# Designing a minibinder for a SnoaL-like protein

The target is a SnoaL-like protein from Micrococcales.

Target sequence: MTTSNLVPASAKPSAATASATATAGEILVRFANSIDTQDWEALGALLEPEFEATYVHTGETFDRDGFVALNRDYPGSWRFEHQQVVDGGDVGALRARVSDATGESDEVHHVATFARVRGGLVTELTEVWAEVSTPDPSRR

Starting binder: SLAEKIRKMIEEIDKEIEELEKLAQKYPAPGISSQLFREALGGEEDDEESKEYYRQLWIEKAYVRHEIEREISRLRREKAALEEKLKALQ

Predicted complex (target, then binder):
């Protein structure tokens, strides 16, 4: 808000001040926490207006509002707990464990999310969802 | 014997779990969008009224899936308790 007026021009626009923004890993932690707390405004605020998400397992794509709505509208009470974050600076990866927050179900899913960030916002991400299941006895 | 009765109860629980697992797969899980669900059901119209119909159906079916998953979890807990009882009988 007042930052542009308060930050000296000597903050060097090509420097580094842009590169001093949150890394992909830091943003992905905020992303997971936003979903875990059902803070859909916070989730949307992490995404660029021209953001695109891809669901690899279905081949679908979503814009920012569609991706937020997808997460908001799937019913149930869920935990979304980041398990592993790989921080590559302007790209990163997150694996999260998704489970029934009520404890009434042992249902578990994992999602792998790969994101690119620029200027502290996610420009694109790709997700793969998988259900945790008991191995089929016939495969043994 | 009591042990034979417990083994039979476990077998019947396993059968019921298997059938419920098959049934659950007919309902949308996390990671299935309402849009994909509509297309899988053969919905071709793209007006706002049709989209809302399929969104509500998707929500309804996702709740059914959660009910099935809760029942599977209950049966697994019941089975685990029976397995402990069987183990105690040697």
């Amino acid at each position: 808000m007042t930052t542009s007026n308060l930050v000296p021009a000597s903050a060097k626009p090509s420097a580094a001040t842009a590169s001093a923004t949150a890394t992909a890993g830091e943003i992905l932690v905020r992303f997971a926490n936003s979903i875990d707390t059902q803070d859909w405004e916070a989730l949307g605020a992490l995404l660029e207006p021209e953001f695109e998400a891809t669901y690899v397992h279905t081949g679908e794509t979503f814009d920012r509002d569609g991706f937020v709505a997808l997460n908001r509208d799937y019913p149930g009470s869920w935990r979304f707990e980041h398990q592993q974050v790989v921080d590559g600076g302007d790209v990163g990866a997150l694996r999260a464990r998704v489970s029934d927050a009520t404890g009434e179900s042992d249902e578990v899913h994992h999602v792998a999310t790969f994101a690119r960030v620029r200027g502290g916002l996610v420009t694109e991400l790709t997700e793969v969802w998988a259900e945790v299941s008991t191995p089929d006895p016939s495969r043994r | 014997s009591l042990a034979e009765k417990i083994r039979k109860m476990i077998e019947e629980i396993d059968k019921e779990i298997e059938e419920l697992e098959k049934l659950a797969q007919k309902y949308p899980a996390p990671g299935i969008s309402s849009q994909l669900f509509r297309e899988a059901l053969g919905g071709e119209e793209d007006d706002e009224e049709s989209k809302e119909y399929y969104r509500q159906l998707w929500i309804e079916k996702a709740y059914v899936r959660h009910e099935i998953e809760r029942e599977i979890s209950r049966l697994r807990r019941e089975k685990a308790a029976l397995e402990e009882k069987l183990k105690a009988l040697q």

All structures and binding outcomes here are computed, not measured.

## 1. Arg65→Asp

Q: What does Arg65→Asp, in helix 3, do to the starting binder?

A: The model finds this mutant far less likely to bind. Arg65 forms a salt bridge with target Glu131, whereas the mutant cannot be placed reliably. Aspartate probably turns attraction into repulsion. The starting binder remains the working design.

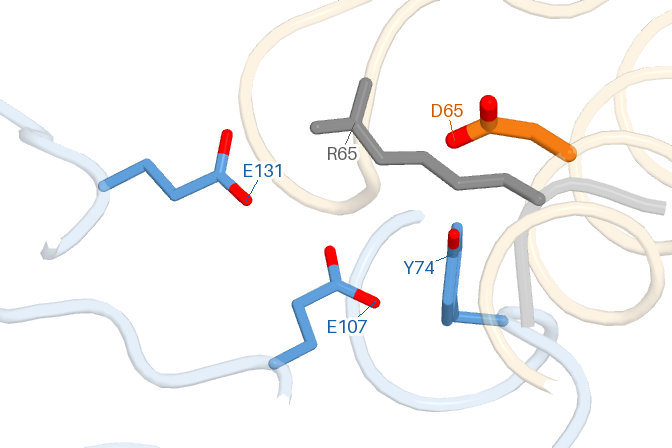
Arg65→Asp near target Glu107 and Glu131, with the old side chain gray, the new one orange and target residues blue. Each close-up shows one of several predicted models, with close polar atoms joined by dashes; the text goes by what most predictions agree on, which may be fewer bonds.

## 2. Ala29→Pro + Gly31→Tyr

Q: How does the binder's loop take Ala29→Pro + Gly31→Tyr?

A: Predicted binding is about the same, so neither is kept. Position 29 still grazes the target. Tyr31 retains glycine's backbone hydrogen bond to target His57, packs against His57, His109 and Trp129, and bonds to Glu131. Two losses may offset this: binder Gln25 releases target Glu131, and binder Pro30 leaves target Trp78.

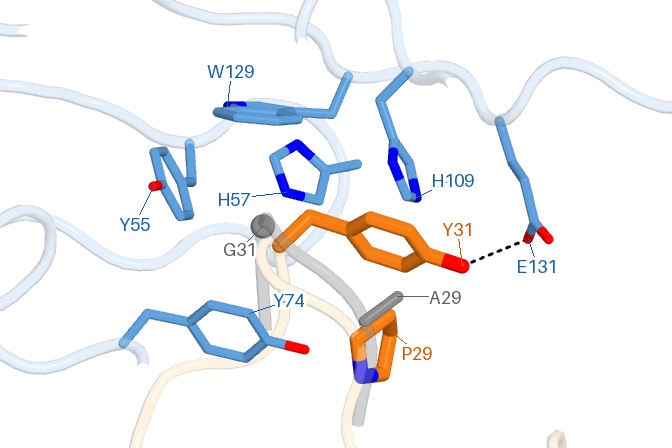
Ala29→Pro + Gly31→Tyr near target His57, Tyr74, His109 and Trp129.

## 3. Ile59→Val

Q: Does Ile59→Val, in helix 3, matter?

A: By the model, binding is about as likely, and Ile59 stays. Both side chains rest on target Pro75, so the extra carbon seems dispensable.

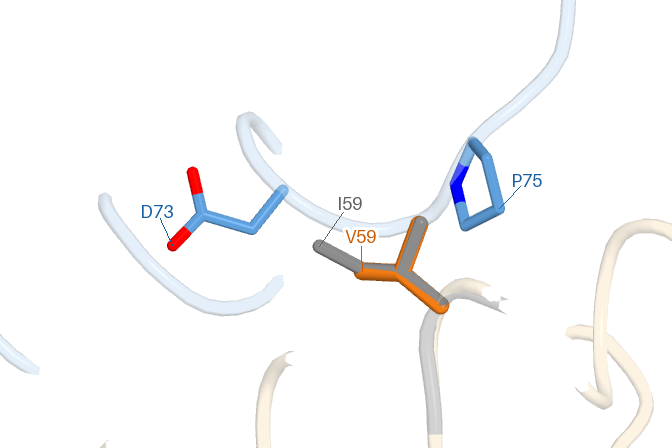
Ile59→Val beside target Asp73 and Pro75.

## 4. Gln35→Glu + Glu69→Lys

Q: What follows from Gln35→Glu + Glu69→Lys, in helices 2 and 3?

A: The mutant is far more likely to bind, by the model, and becomes the working design. Glu69 sits near the target's acidic Glu107 and Glu131; Lys69 still packs against the first and forms a salt bridge with the second. Position 35 loses a faint contact with target Glu60, while binder Phe37 settles against target Phe62, Ala69 and Leu70. Relieving repulsion is a plausible explanation, though neither mutation is tested alone.

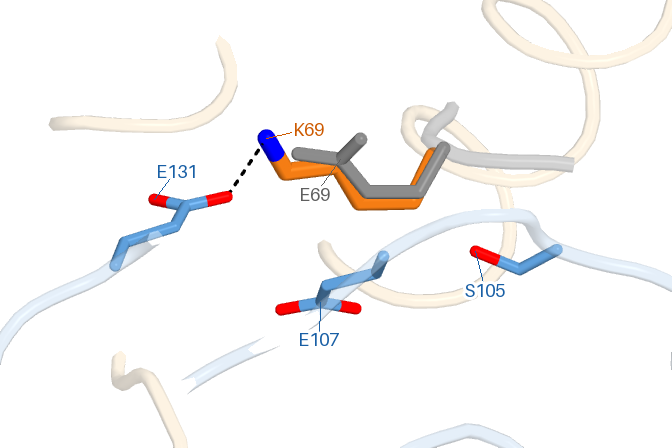
Glu69→Lys near target Glu107 and Glu131.

## 5. Pro30→Tyr

Q: How does the loop mutation Pro30→Tyr fare?

A: Binding becomes far less likely in the model, so Pro30 stays. Proline nestles against target Tyr74, Trp78 and His109. Tyrosine instead meets target His57, His109, Trp129 and Ala130 in a shifted pose, and binder Pro28, Gly31 and Ser33 lose their hydrogen bonds. The aromatic ring seems too large for the original site.

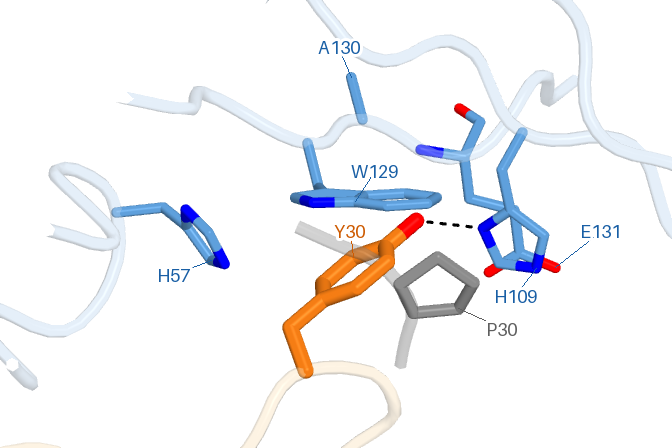
Pro30→Tyr near target His57, His109 and Trp129, with the old binder laid onto the new pose.

## 6. Ala29→Val + Gly31→Ala

Q: What about Ala29→Val + Gly31→Ala in the same loop?

A: The model rates binding far less likely, and the pair is dropped. Ala29 brushes the target and Gly31 bonds through its backbone to target His57, but the mutant has no dependable pose. Size alone cannot explain this, since proline and tyrosine are tolerated here together. The cause is unclear.

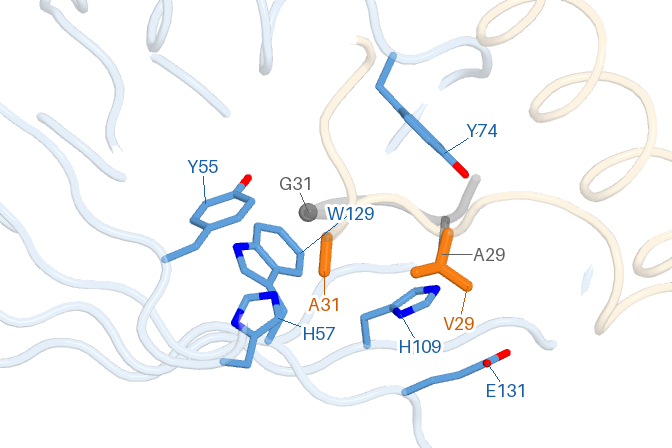
Ala29→Val + Gly31→Ala near target His57, Tyr74 and His109.

## 7. Phe37→Leu + Lys69→Arg

Q: What is the effect of Phe37→Leu + Lys69→Arg, in helices 2 and 3?

A: This mutant is less likely to bind, by the model, and is set aside. Leu37 lacks phenylalanine's packing against target Phe62, Ala69 and Leu70. Arg69 still touches target Glu107 but, despite its positive charge, loses the salt bridge to Glu131. Binder Arg38 also loses its bridge to target Glu60. Either mutation could be responsible.

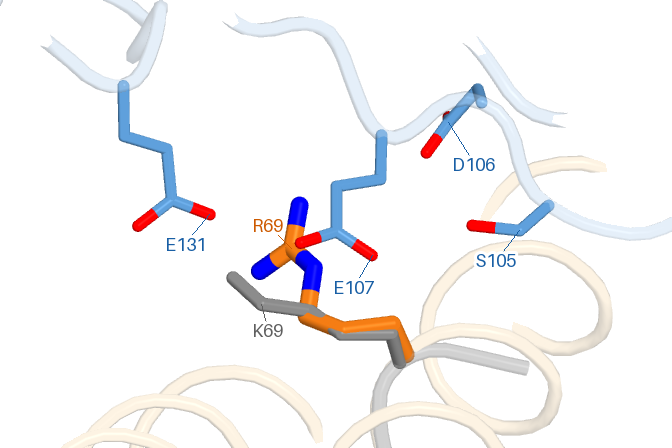
Lys69→Arg near target Glu107 and Glu131.

## 8. Ala62→Lys + Arg65→Met

Q: How does helix 3 respond to Ala62→Lys + Arg65→Met?

A: The modelled chance of binding falls steeply, and neither is kept. Ala62 lies against target Tyr74 and Pro75, while Arg65 pairs with target Glu107 and Glu131. No reliable complex emerges for the mutant, perhaps because lysine crowds the interface, methionine removes a needed charge, or both.

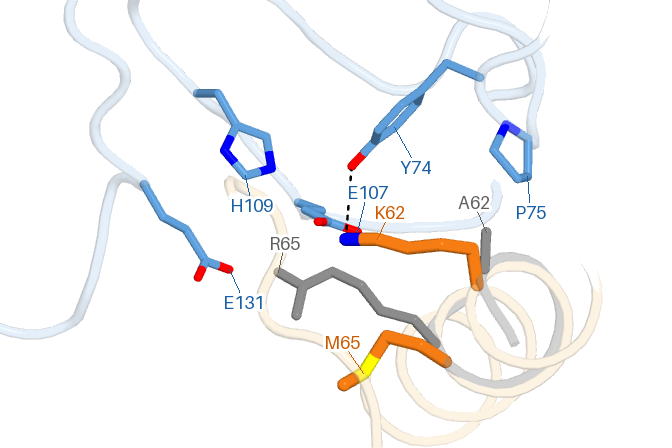
Ala62→Lys + Arg65→Met near target Tyr74, Pro75, Glu107 and Glu131.

## 9. Tyr63→His

Q: Does Tyr63→His, in helix 3, change the prediction?

A: The predicted likelihood of binding holds steady, and Tyr63 stays. Either ring packs against target Pro75, so the smaller one apparently suffices.

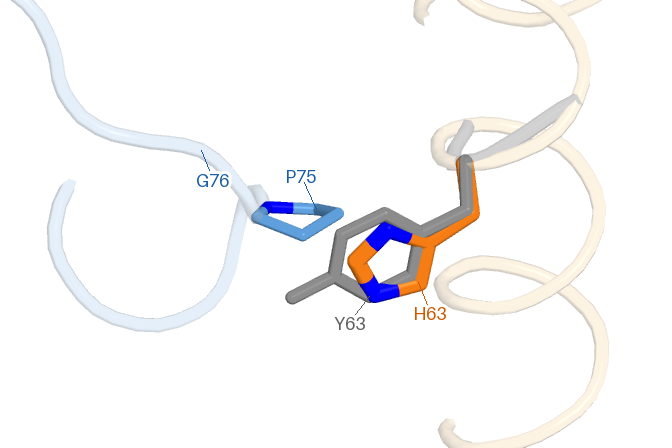
Tyr63→His beside target Pro75 and Gly76.

## 10. Ala62→Asp + Arg70→Trp

Q: What comes of Ala62→Asp + Arg70→Trp, both in helix 3?

A: Binding is far less likely, by the model, and both are discarded. The mutant's placement is uncertain. Aspartate may bury a charge where alanine meets target Tyr74 and Pro75, and tryptophan cannot reproduce arginine's salt bridge with target Glu104. The two effects cannot be separated.

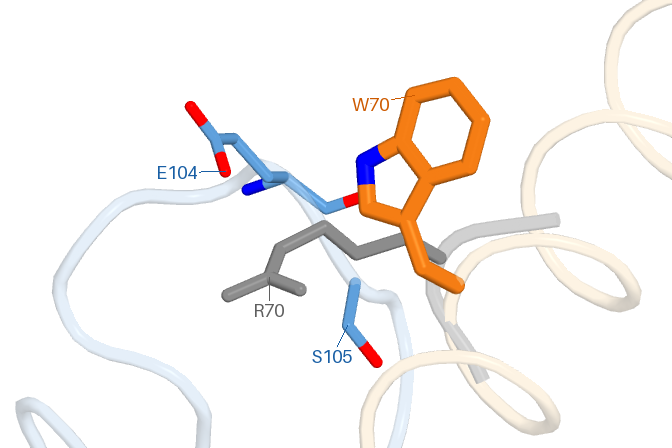
Arg70→Trp near target Glu104 and Ser105, with the mutant laid onto the earlier design's pose.

## 11. Trp58→Val + Ser73→Tyr

Q: Where does Trp58→Val + Ser73→Tyr, also in helix 3, leave the binder?

A: It is far less likely to bind in the model, so the working design stands. Trp58 covers target Leu70, Asp73 and Tyr74, and Ser73 hydrogen-bonds to target Asp106. The mutant yields no trustworthy pose. Valine may be too small for the first site, or tyrosine too bulky for the second.

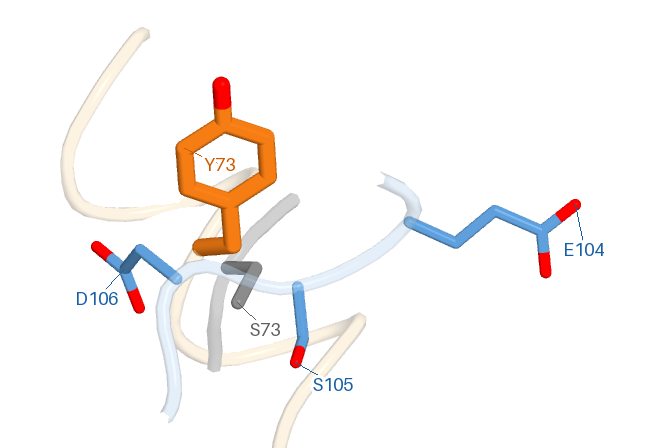
Ser73→Tyr beside target Glu104, Ser105 and Asp106.

## 12. Ala29→Gln + Ala62→Ile

Q: How does Ala29→Gln + Ala62→Ile, in the loop and helix 3, compare?

A: The model makes binding far less likely, and both alanines stay. Position 29 still only skims the target, and Ile62, like alanine, meets target Tyr74 and Pro75. However, binder Pro28 loses its backbone bond to target Tyr74, and binder Ser33 leaves target Phe62. Isoleucine might wedge the surfaces apart, though glutamine cannot be cleared.

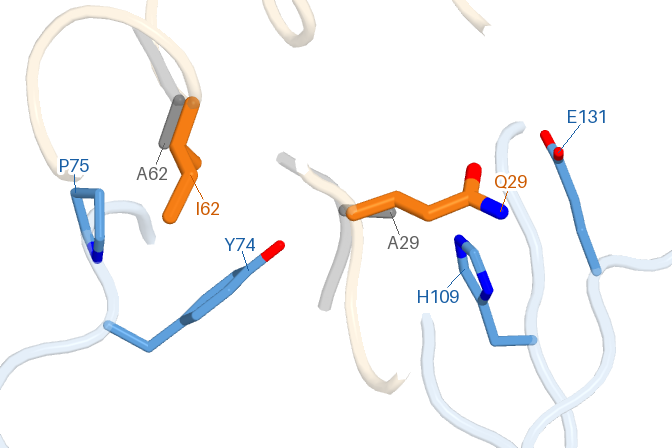
Ala29→Gln + Ala62→Ile near target Tyr74, Pro75 and His109.

## 13. His66→Gln

Q: What does His66→Gln do in helix 3?

A: It makes binding more likely, by the model, and joins the working design. Like histidine, glutamine bonds to the backbone of target Pro75 and packs against Trp78. Binder Pro30 and Leu36 regain contact with target Trp129 and Thr58, respectively, while binder Phe37 loses its packing. The flexible amide may let the loop seat better, but its own contacts do not explain the gain.

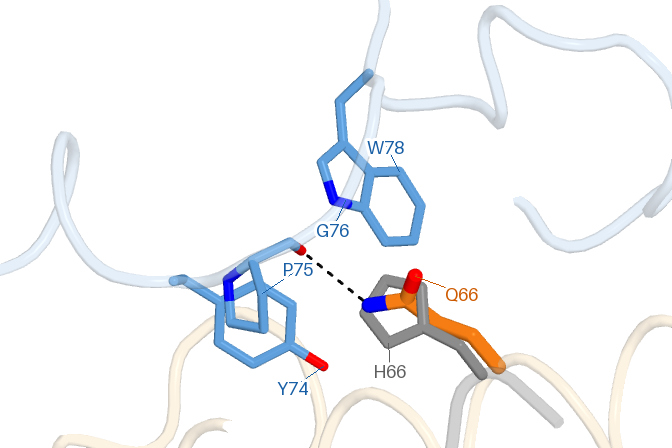
His66→Gln near target Pro75 and Trp78.

## 14. Lys26→Phe

Q: What happens with Lys26→Phe, in helix 1?

A: Modelled binding is essentially unchanged, and Lys26 stays. Neither residue makes lasting contact with the target, which probably explains why.

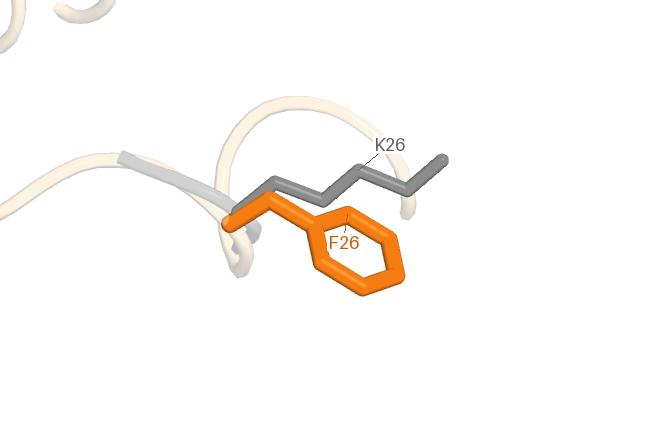
Lys26→Phe, with no target residue close enough to draw.

## 15. Ser34→Pro + Leu36→Ala

Q: How does Ser34→Pro + Leu36→Ala, in helix 2, turn out?

A: The model judges this mutant more likely to bind, and both mutations carry forward. Pro34 lightly touches target Leu70, where serine has no steady contact, and Ala36 gives up leucine's packing against target Thr58. Elsewhere, binder Arg55 gains a bond to the backbone of target Ala69 and packing against Asp73, and binder Trp58 gains packing against target Leu70. Proline may steady the start of the helix, or alanine may allow a closer approach.

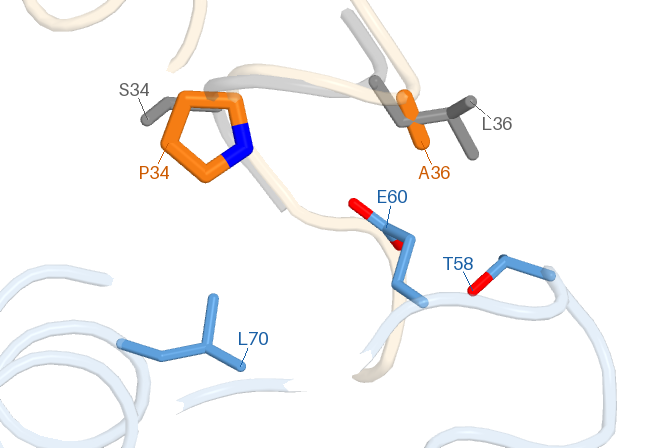
Ser34→Pro + Leu36→Ala near target Thr58, Glu60 and Leu70.

## 16. Pro30→Leu + Tyr63→Gln

Q: What results from Pro30→Leu + Tyr63→Gln, in the loop and helix 3?

A: Binding is about equally likely in the model, so neither is adopted. Leu30 keeps proline's partners, adding packing against target Val98 and a backbone bond to Tyr74. Gln63 still rests on target Pro75, while binder Arg70 loses a salt bridge to target Asp100. Leucine apparently fits at position 30 where tyrosine does not.

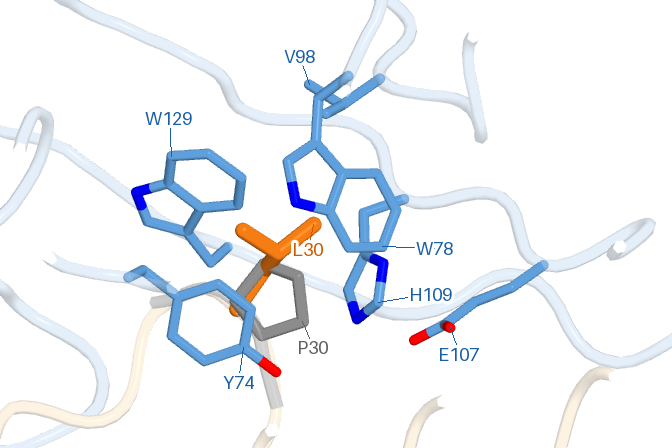
Pro30→Leu among target Tyr74, Trp78, Val98, His109 and Trp129.

## 17. Ala29→Pro + Tyr63→Glu

Q: Does Ala29→Pro + Tyr63→Glu, in the loop and helix 3, shift the balance?

A: The computed prospect of binding barely moves, and the working design stands. Position 29 still grazes target Tyr74 and His109, and position 63 still meets target Pro75. Binder Arg70 again loses its bridge to target Asp100, seemingly at little cost.

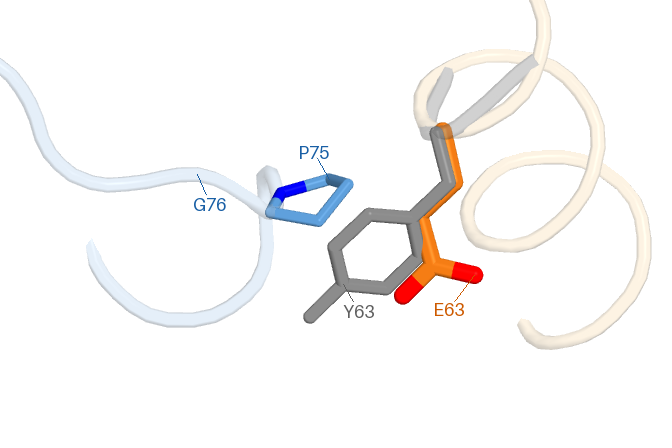
Tyr63→Glu beside target Pro75 and Gly76.

## What this target wants from a binder

The best design carries Ser34→Pro + Gln35→Glu + Leu36→Ala + His66→Gln + Glu69→Lys. By the model, it is far more likely to bind than the start, and its interface is confidently predicted.

Final binder: SLAEKIRKMIEEIDKEIEELEKLAQKYPAPGISPEAFREALGGEEDDEESKEYYRQLWIEKAYVRQEIKREISRLRREKAALEEKLKALQ

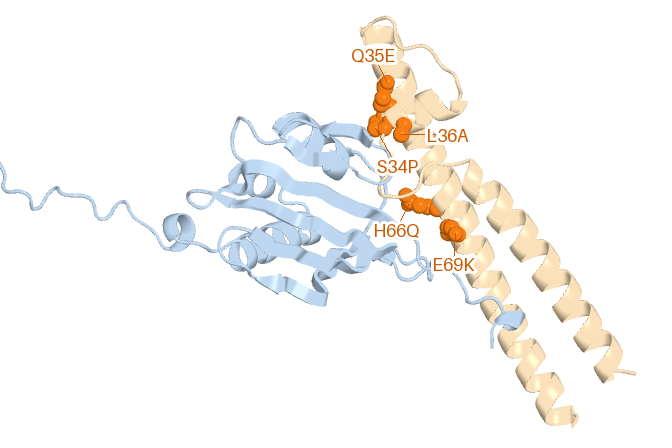
The final complex, with the target pale blue, the binder pale orange and side chains that differ from the start as orange spheres.

The predictions favor positive charge along binder helix 3, facing the target's acidic residues. Binder Arg65 and Lys69 meet target Glu107 and Glu131, binder Arg70 pairs with target Asp100 and Glu104, and binder Arg55 and Arg76 pair with target Asp73 and Asp106, respectively.

Around target Tyr74 and Pro75, the favored binder has a broad aromatic at 58, a small alanine at 62 and a hydrogen-bonding glutamine at 66. Farther along, its small, polar Ser73 bonds to target Asp106. The evidence for positions 58, 62, 69, 70 and 73 comes only from paired mutations.

In the binder's loop, the predictions favor proline or leucine at 30 against the target's aromatic cluster, with the hydrogen bonds of Pro28, Gly31 and Ser33 intact. Binder positions 26, 59 and 63 tolerate the substitutions tried. The predictions argue against acid at 65 and tyrosine at 30 and, less certainly, against acid at 69 or anything larger than alanine at 62.